A protein surface that mixes charged side chains, aromatic rings and exposed backbone poses an awkward problem: a binder has to cover the greasy parts without stranding polar groups that were content in water. One such surface lies on the HTH-type transcriptional regulator IscR, where arginines, a lysine and tyrosines project from helices beside loops bearing serine and glycine.

Target sequence: MLISTKGRYALRVMIDLAEHQADGFIPLRTIAQRQGISEKYLESIIKLLVKAKLLAGLRGKGGGYRLTMAPEQYTVGSILRLTEDSMAPVSCLEPGAEVCSRSGECRTLALWRGLDKVISDYLNGVTLADLMHTDPEGFDYVI

The starting design, a 76-residue minibinder: SFSDLIERLRRFARYDPSFDDLARRLDSGDDDPEAVFDDLMDLTGAQKDRSGDADAALFDALFDALVEAQERARAQ

Predicted complex (target, then binder):
Amino acid sequence: MLISTKGRYALRVMIDLAEHQADGFIPLRTIAQRQGISEKYLESIIKLLVKAKLLAGLRGKGGGYRLTMAPEQYTVGSILRLTEDSMAPVSCLEPGAEVCSRSGECRTLALWRGLDKVISDYLNGVTLADLMHTDPEGFDYVI
Amino acid sequence: SFSDLIERLRRFARYDPSFDDLARRLDSGDDDPEAVFDDLMDLTGAQKDRSGDADAALFDALFDALVEAQERARAQ
């Protein structure tokens, strides 16, 4: 399991907009310059987020993009479901994976399903607000 | 046709031979082009991260080319 470049950049974009929410609609070029993302690639990511109603756009001078909800209302899991084809820890749990010939006898299948659930529960429990101004040393699980 | 993009991708093999492998997959037409473009975006992002600022503009130009080719393919 690896998080795609699209997923990483989508999270950086969402964090950027959350941290600058008081500025209203933020132009595409401003986001691209702050995040070090190609402007065309960023536009393709933002189109996905707007289509899913996670962002709103405004055309014209003074326009740009902003969040549609408070940062506490977005989960990392919800964002990554848009950008990732699969979050499965092993290939046999991926959507469209071939049925393993040993799936009914696989002694480790329950292990991998348990890991998949742990990952899903974790990502669905982290909000965009939790990522704002995050200490570089990472999250504290006591929250 | 992806022939200009494929020739360009082969020149990136000096950074990672997987660029040549993905160019061959795109050229062959056997794979879903969307899957190959996703893999190319991932590889380009990984190589940009490794290079730091030294080649950032080079990889950003590659991102632009990949997005343009993908959009043209979707428009049919």

The binder met this site with its third and fourth helices. Each variant was built on the best design so far, called the reference, and compared with it. All structures and changes in binding described here were computed, not measured.

## Glutamine at 60

The first variant had glutamine in place of Asp60, a helix 4 residue that rested against the target's Ser38. Predicted binding weakened relative to the reference, and no reliable pose emerged. Glutamine removes the charge but also adds length, which may have suited this loop poorly.

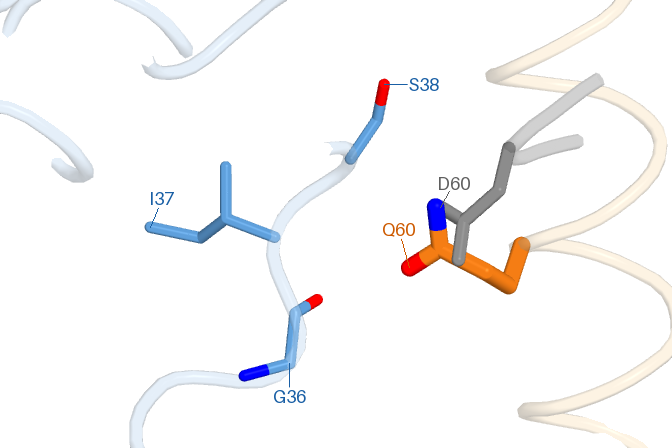
Glutamine in place of Asp60 near target Gly36, Ile37 and Ser38, with the old side chain gray, the new one orange and the target's residues blue. In every panel, a dashed line is a polar contact in that particular model; the text follows the consensus of the predictions, so the two can differ.

## Lysine at 63

Lysine went in place of Phe63, which lay against the target's Tyr9 and Tyr41. This probably left the binder holding far less tightly, with no dependable pose. Burying a charge between aromatic rings was likely costly.

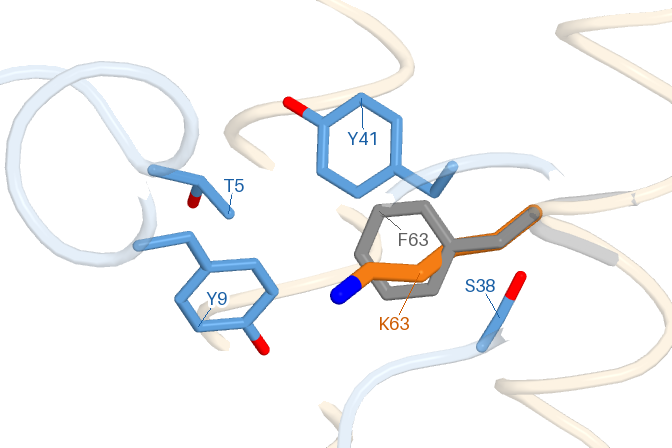
Lysine in place of Phe63, overlaid on the earlier pose, with target Thr5, Tyr9, Ser38 and Tyr41.

## Leucine at 48

On helix 3, leucine stood in place of Lys48, which hydrogen-bonded to the backbone of target Gly36. The complex was predicted to bind far less tightly, and its arrangement was uncertain. Leucine's side chain cannot donate a hydrogen bond, a plausible reason for the loss.

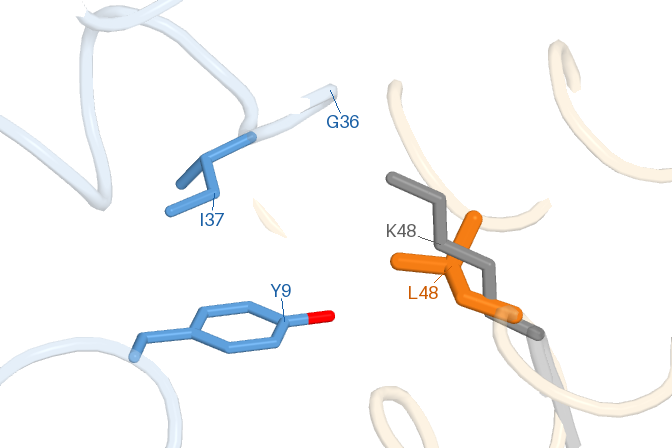
Leucine in place of Lys48, overlaid on the earlier pose, with target Tyr9, Gly36 and Ile37.

## Asparagine at 60

This variant had asparagine in place of Asp60, the neighbor of target Ser38. Its computed affinity came out far ahead, and it became the reference. Asn60 still touched Ser38 and now hydrogen-bonded to the target backbone at Gly36 and Ser38. Asparagine keeps aspartate's size while adding a donor, apparently at a distance that suited the loop better than glutamine's longer reach.

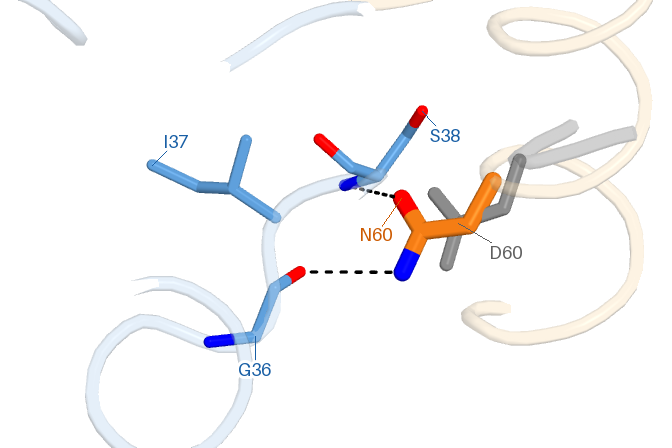
Asparagine in place of Asp60, with target Gly36, Ile37 and Ser38.

## Glutamate at 48

Glutamate in place of Lys48 reversed the charge facing the target's Gly36 backbone. Against the new reference, modelled binding was much weaker. Glu48 hydrogen-bonded to target Tyr9 instead, and the binder's Asn60 also lost its bond to Gly36. The new contact seemed poor compensation for letting go of the loop.

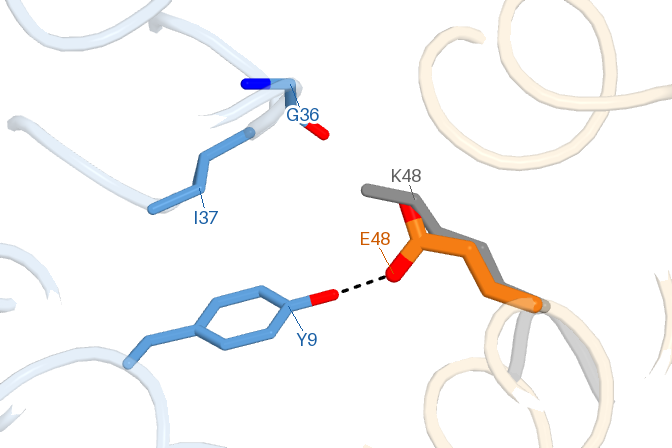
Glutamate in place of Lys48, with target Tyr9, Gly36 and Ile37.

## Arginine at 48, alanine at 67

Arginine in place of Lys48, the partner of target Gly36, came with alanine in place of Val67, which packed against target Lys40 and Tyr41. Predicted binding fell sharply, and the model could not place the binder confidently. Either the bulkier charged group or the loss of valine's nonpolar surface could have been responsible.

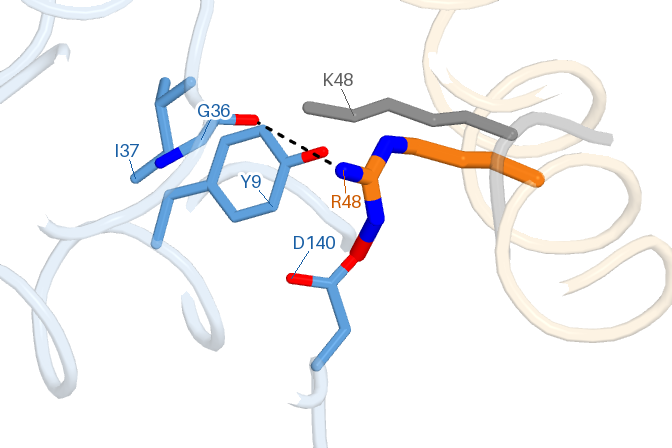
Arginine in place of Lys48, with target Tyr9, Gly36, Ile37 and Asp140.

## Arginine at 42

Arginine went in place of Asp42, a helix 3 residue that touched target Ser4 and hydrogen-bonded to the backbone of Thr5. The binder was expected to hold much less tightly and had no trustworthy pose. Arginine is long and lacks the side-chain oxygen that probably accepted that bond.

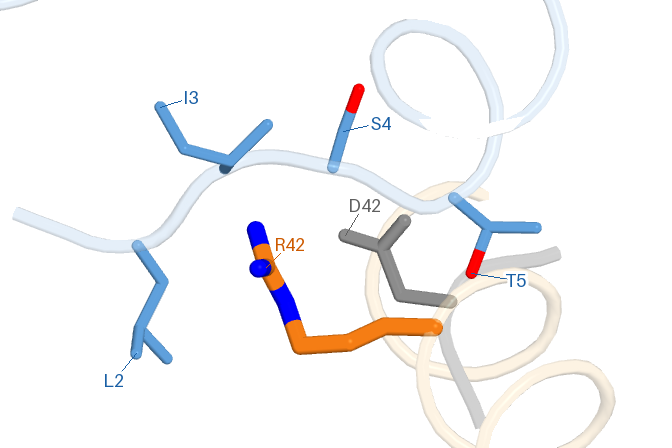
Arginine in place of Asp42, with target Leu2, Ile3, Ser4 and Thr5.

## Leucine at 41, methionine at 48

Leucine in place of Met41, which leaned on target Tyr41, was paired with methionine in place of Lys48, the donor to target Gly36. The modelled complex bound far less tightly, with no settled geometry. Methionine lacks lysine's amino group, which fitted the earlier losses at 48, though this pair could not separate the effects.

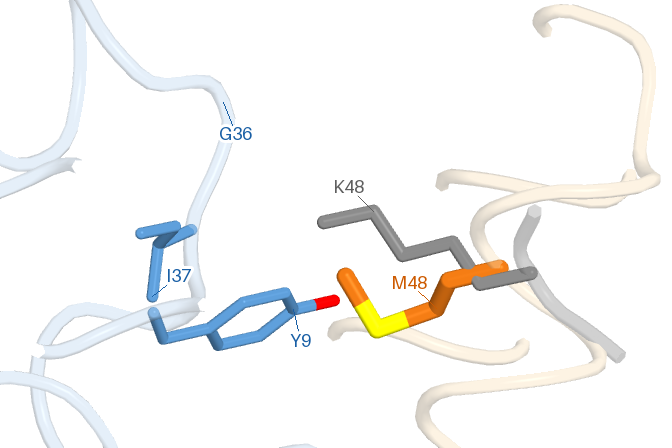
Methionine in place of Lys48, overlaid on the earlier pose, with target Tyr9, Gly36 and Ile37.

## Arginine alone at 48

Here arginine stood in place of Lys48, opposite target Gly36, with the binder's Val67 intact. Predicted affinity came out far behind, again without a reliable pose. Positive charge was evidently not enough; lysine's reach and compact tip may have mattered too. This substitution could by itself account for the earlier result with alanine at 67.

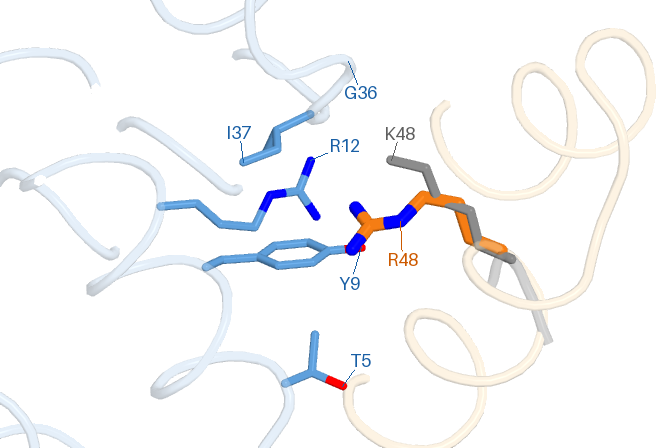
Arginine in place of Lys48, overlaid on the earlier pose, with target Thr5, Tyr9, Arg12, Gly36 and Ile37.

## Glutamine at 46, aspartate at 68

Glutamine went in place of Ala46, which grazed target Thr5 and Arg8, and aspartate in place of Glu68, which formed a salt bridge with target Lys40. Computed binding was stronger, and both were carried into the reference.

Gln46 only brushed the target, at Leu2, Thr5 and Arg8. Asp68 kept the salt bridge and also packed against Lys40, while the binder's Asp42 gained a hydrogen bond to target Thr5. The fit may have become snugger, but neither substitution could be credited alone.

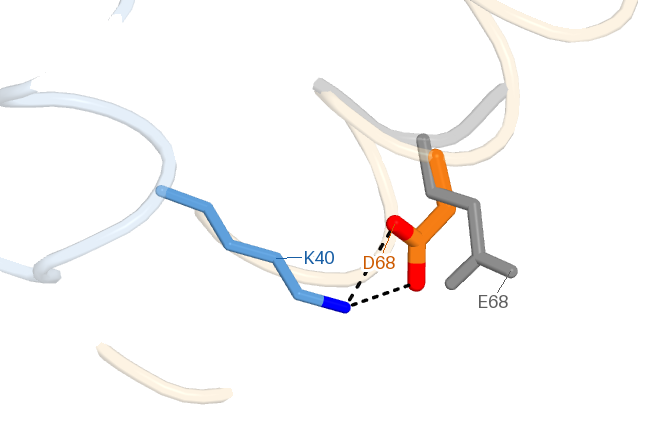
Aspartate in place of Glu68, with target Lys40.

## Leucine at 42

Leucine stood in place of Asp42, which by now touched target Ser4 and hydrogen-bonded to both the backbone and side chain of Thr5. Predicted binding weakened greatly, and no convincing pose was found. Leucine resembles aspartate in shape, so the missing polar atoms were the likelier cause.

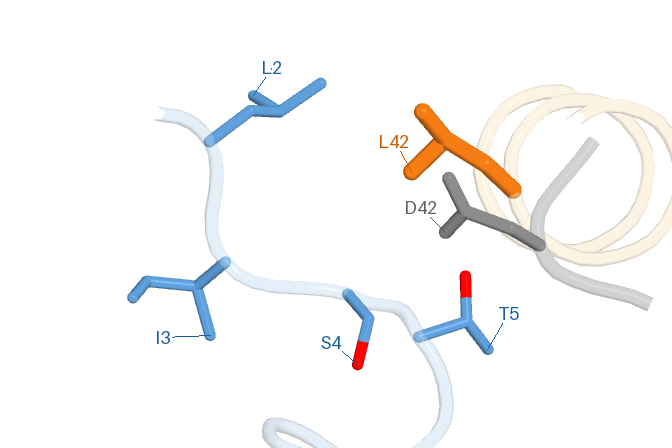
Leucine in place of Asp42, with target Leu2, Ile3, Ser4 and Thr5.

## Serine at 41 and 60

This variant had serine in place of both Met41, which contacted target Tyr41, and Asn60, which bonded to the target backbone at Gly36 and Ser38. It probably bound far less tightly, and its placement was uncertain. Serine may have been too short for either job; the separate costs remained unknown.

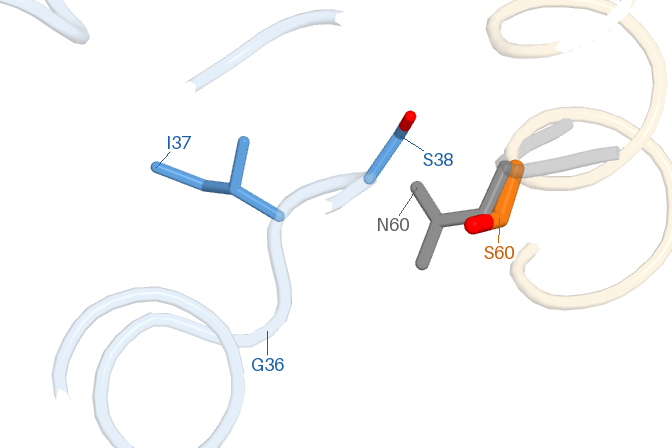
Serine in place of Asn60, overlaid on the earlier pose, with target Gly36, Ile37 and Ser38.

## Leucine alone at 41

Leucine in place of Met41 changed only the side chain resting on target Tyr41. The complex was predicted to bind about as tightly as the reference, which kept its methionine. Leu41 packed against the same ring, apparently an adequate stand-in. That pointed to methionine at 48 as the trouble in the earlier pair, although the reference had changed since.

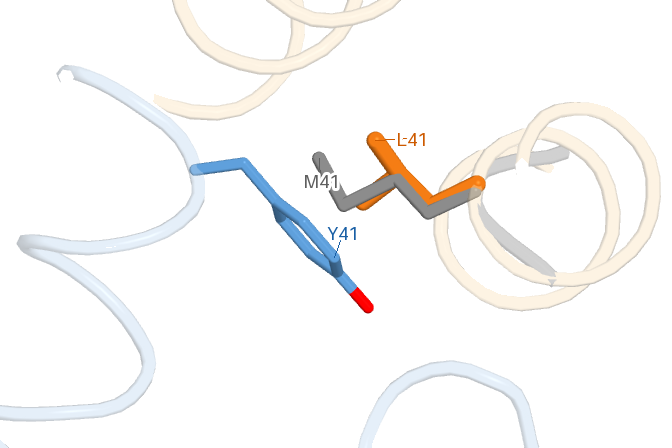
Leucine in place of Met41, with target Tyr41.

## Glutamate at 38, serine at 45

On helix 3, glutamate went in place of Asp38, which had no lasting target contact, and serine in place of Gly45, which skimmed target Thr5, Arg8 and Tyr9. Modelled affinity came out well behind.

Glu38 formed a salt bridge with target Lys6, Ser45 hydrogen-bonded to Arg8 and Tyr9, and both Ser45 and the binder's Phe63 packed against Thr5. However, the binder's Asp42 lost its contact with Ser4 and the bond from its own backbone to Thr5, and Asn60 lost its bond to the Ser38 backbone. The additions may have shifted the binder off better contacts, though neither substitution was tested alone.

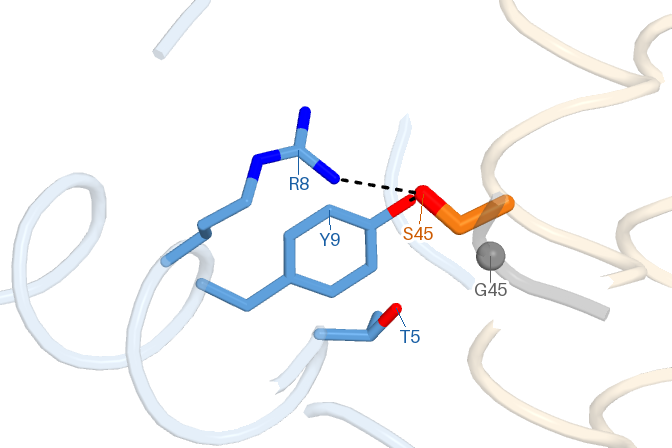
Serine in place of Gly45, with target Thr5, Arg8 and Tyr9.

## Isoleucine at 41

Isoleucine stood in place of Met41, against target Tyr41. Predicted binding was far weaker than the reference's. Ile41 still packed on the ring, so the contacts did not explain the drop. Unlike methionine and leucine, isoleucine branches next to the backbone, which may have fitted this helix position badly.

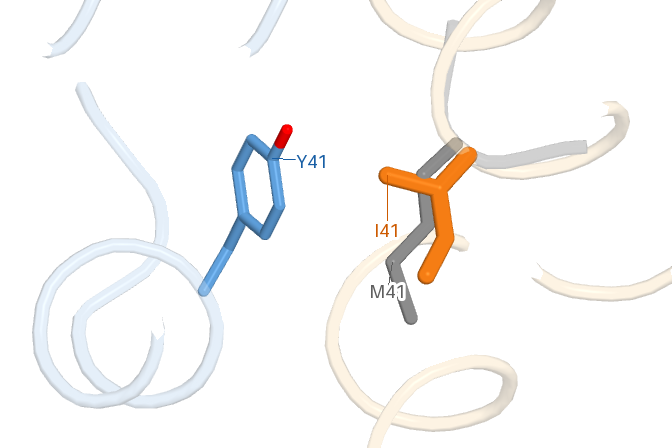
Isoleucine in place of Met41, with target Tyr41.

## Methionine at 63

Methionine went in place of Phe63, then packed against target Tyr9, Ser38 and Tyr41. Computed binding improved, making this the reference. Met63 kept Ser38 and Tyr41 but gave up Tyr9, which gained a hydrogen bond from its contact with the binder's Asp49. Methionine is flexible and, unlike lysine, uncharged, so it may have preserved the packing while making room for that bond.

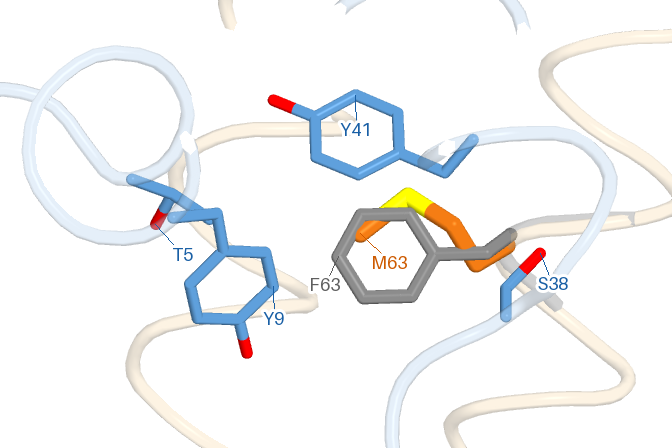
Methionine in place of Phe63, with target Thr5, Tyr9, Ser38 and Tyr41.

## Glutamate at 49

Glutamate stood in place of Asp49, a helix 3 residue that made a salt bridge with target Arg8 and both touched and hydrogen-bonded to Tyr9. The binder probably held much less tightly. Glu49 paired with target Arg12 and abandoned both former partners, suggesting that the extra carbon carried the charge too far.

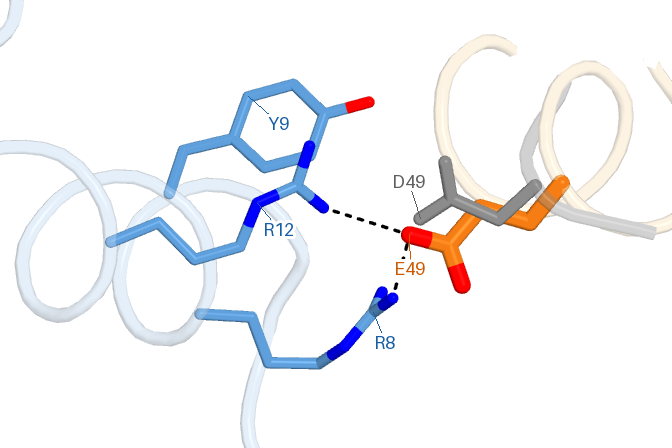
Glutamate in place of Asp49, with target Arg8, Tyr9 and Arg12.

## Arginine at 30, glutamate at 38

Arginine in place of Asp30, in a binder loop, accompanied glutamate in place of Asp38. Neither original residue touched the target consistently. The complex was predicted to bind far less tightly and lacked a dependable pose. The contacts offered no explanation. Glu38 had now appeared in two unfavorable pairs, but never alone.

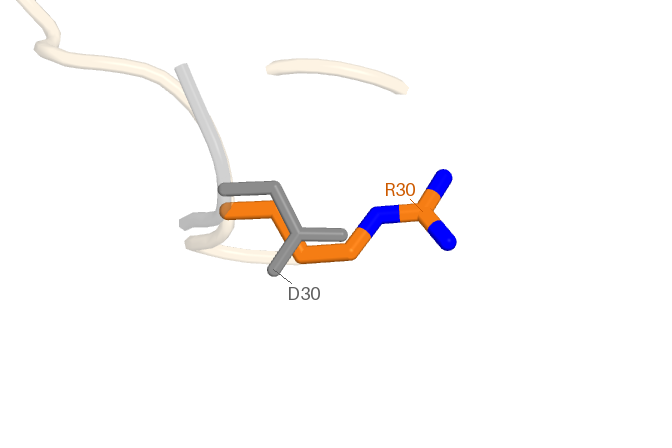
Arginine in place of Asp30, overlaid on the earlier pose, with no target residue close enough to draw.

## Asparagine at 42

Asparagine went in place of Asp42, the partner of target Ser4 and Thr5. Predicted affinity came out about even, and the reference kept its aspartate. Asn42 made the same contacts, suggesting that a short side chain with an accepting oxygen mattered more than negative charge.

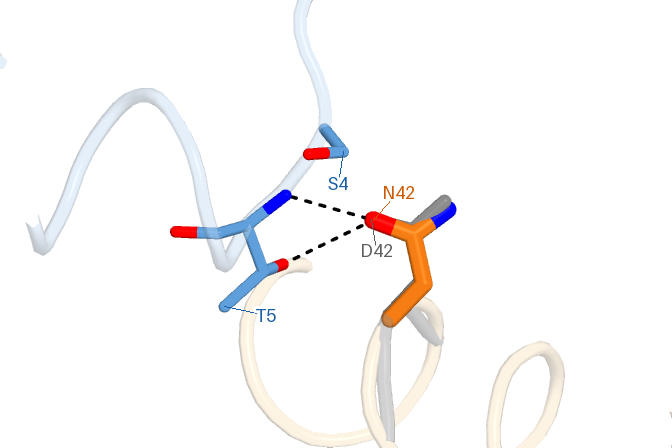
Asparagine in place of Asp42, with target Ser4 and Thr5.

## What the target favored

The best design carried Gln46, Asn60, Met63 and Asp68. It was predicted to bind far better than the start, with a confidently modelled interface.

Its sequence: SFSDLIERLRRFARYDPSFDDLARRLDSGDDDPEAVFDDLMDLTGQQKDRSGDADAALFNALMDALVDAQERARAQ

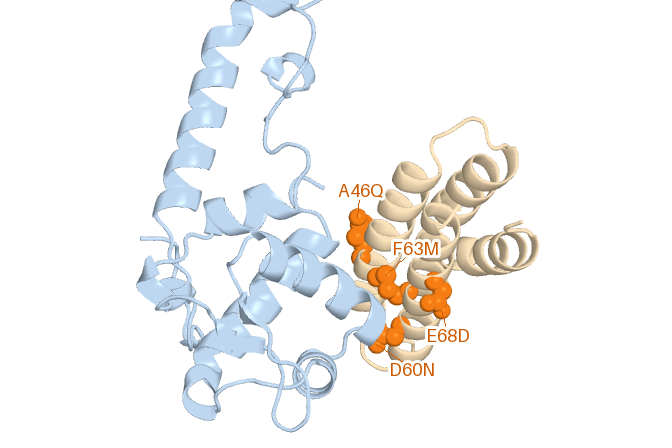
The whole final complex, with the target pale blue, the binder pale orange and the side chains that differ from the start as orange spheres.

The predictions favored polar side chains of just the right reach. The target's Gly36 to Ser38 loop was best served by the binder's Lys48 and Asn60, both hydrogen-bonding to its backbone. Target Ser4 and Thr5 suited aspartate or asparagine at binder position 42, and target Arg8 and Tyr9 suited the short acid Asp49.

Around target Tyr41, the models preferred nonpolar packing: methionine or leucine at binder position 41, and methionine over phenylalanine at 63. The binder's Val67 also packed there, Asp64 bonded to target Ser38, and Asp68 paired with Lys40, though none of these was tested individually.

The predictions argued against replacing the binder's Lys48, even with arginine, lengthening the side chains at 49 or 60, and placing isoleucine at 41, leucine or arginine at 42, or lysine at 63. They also gave little reason to chase new salt bridges or hydrogen bonds at the expense of established ones.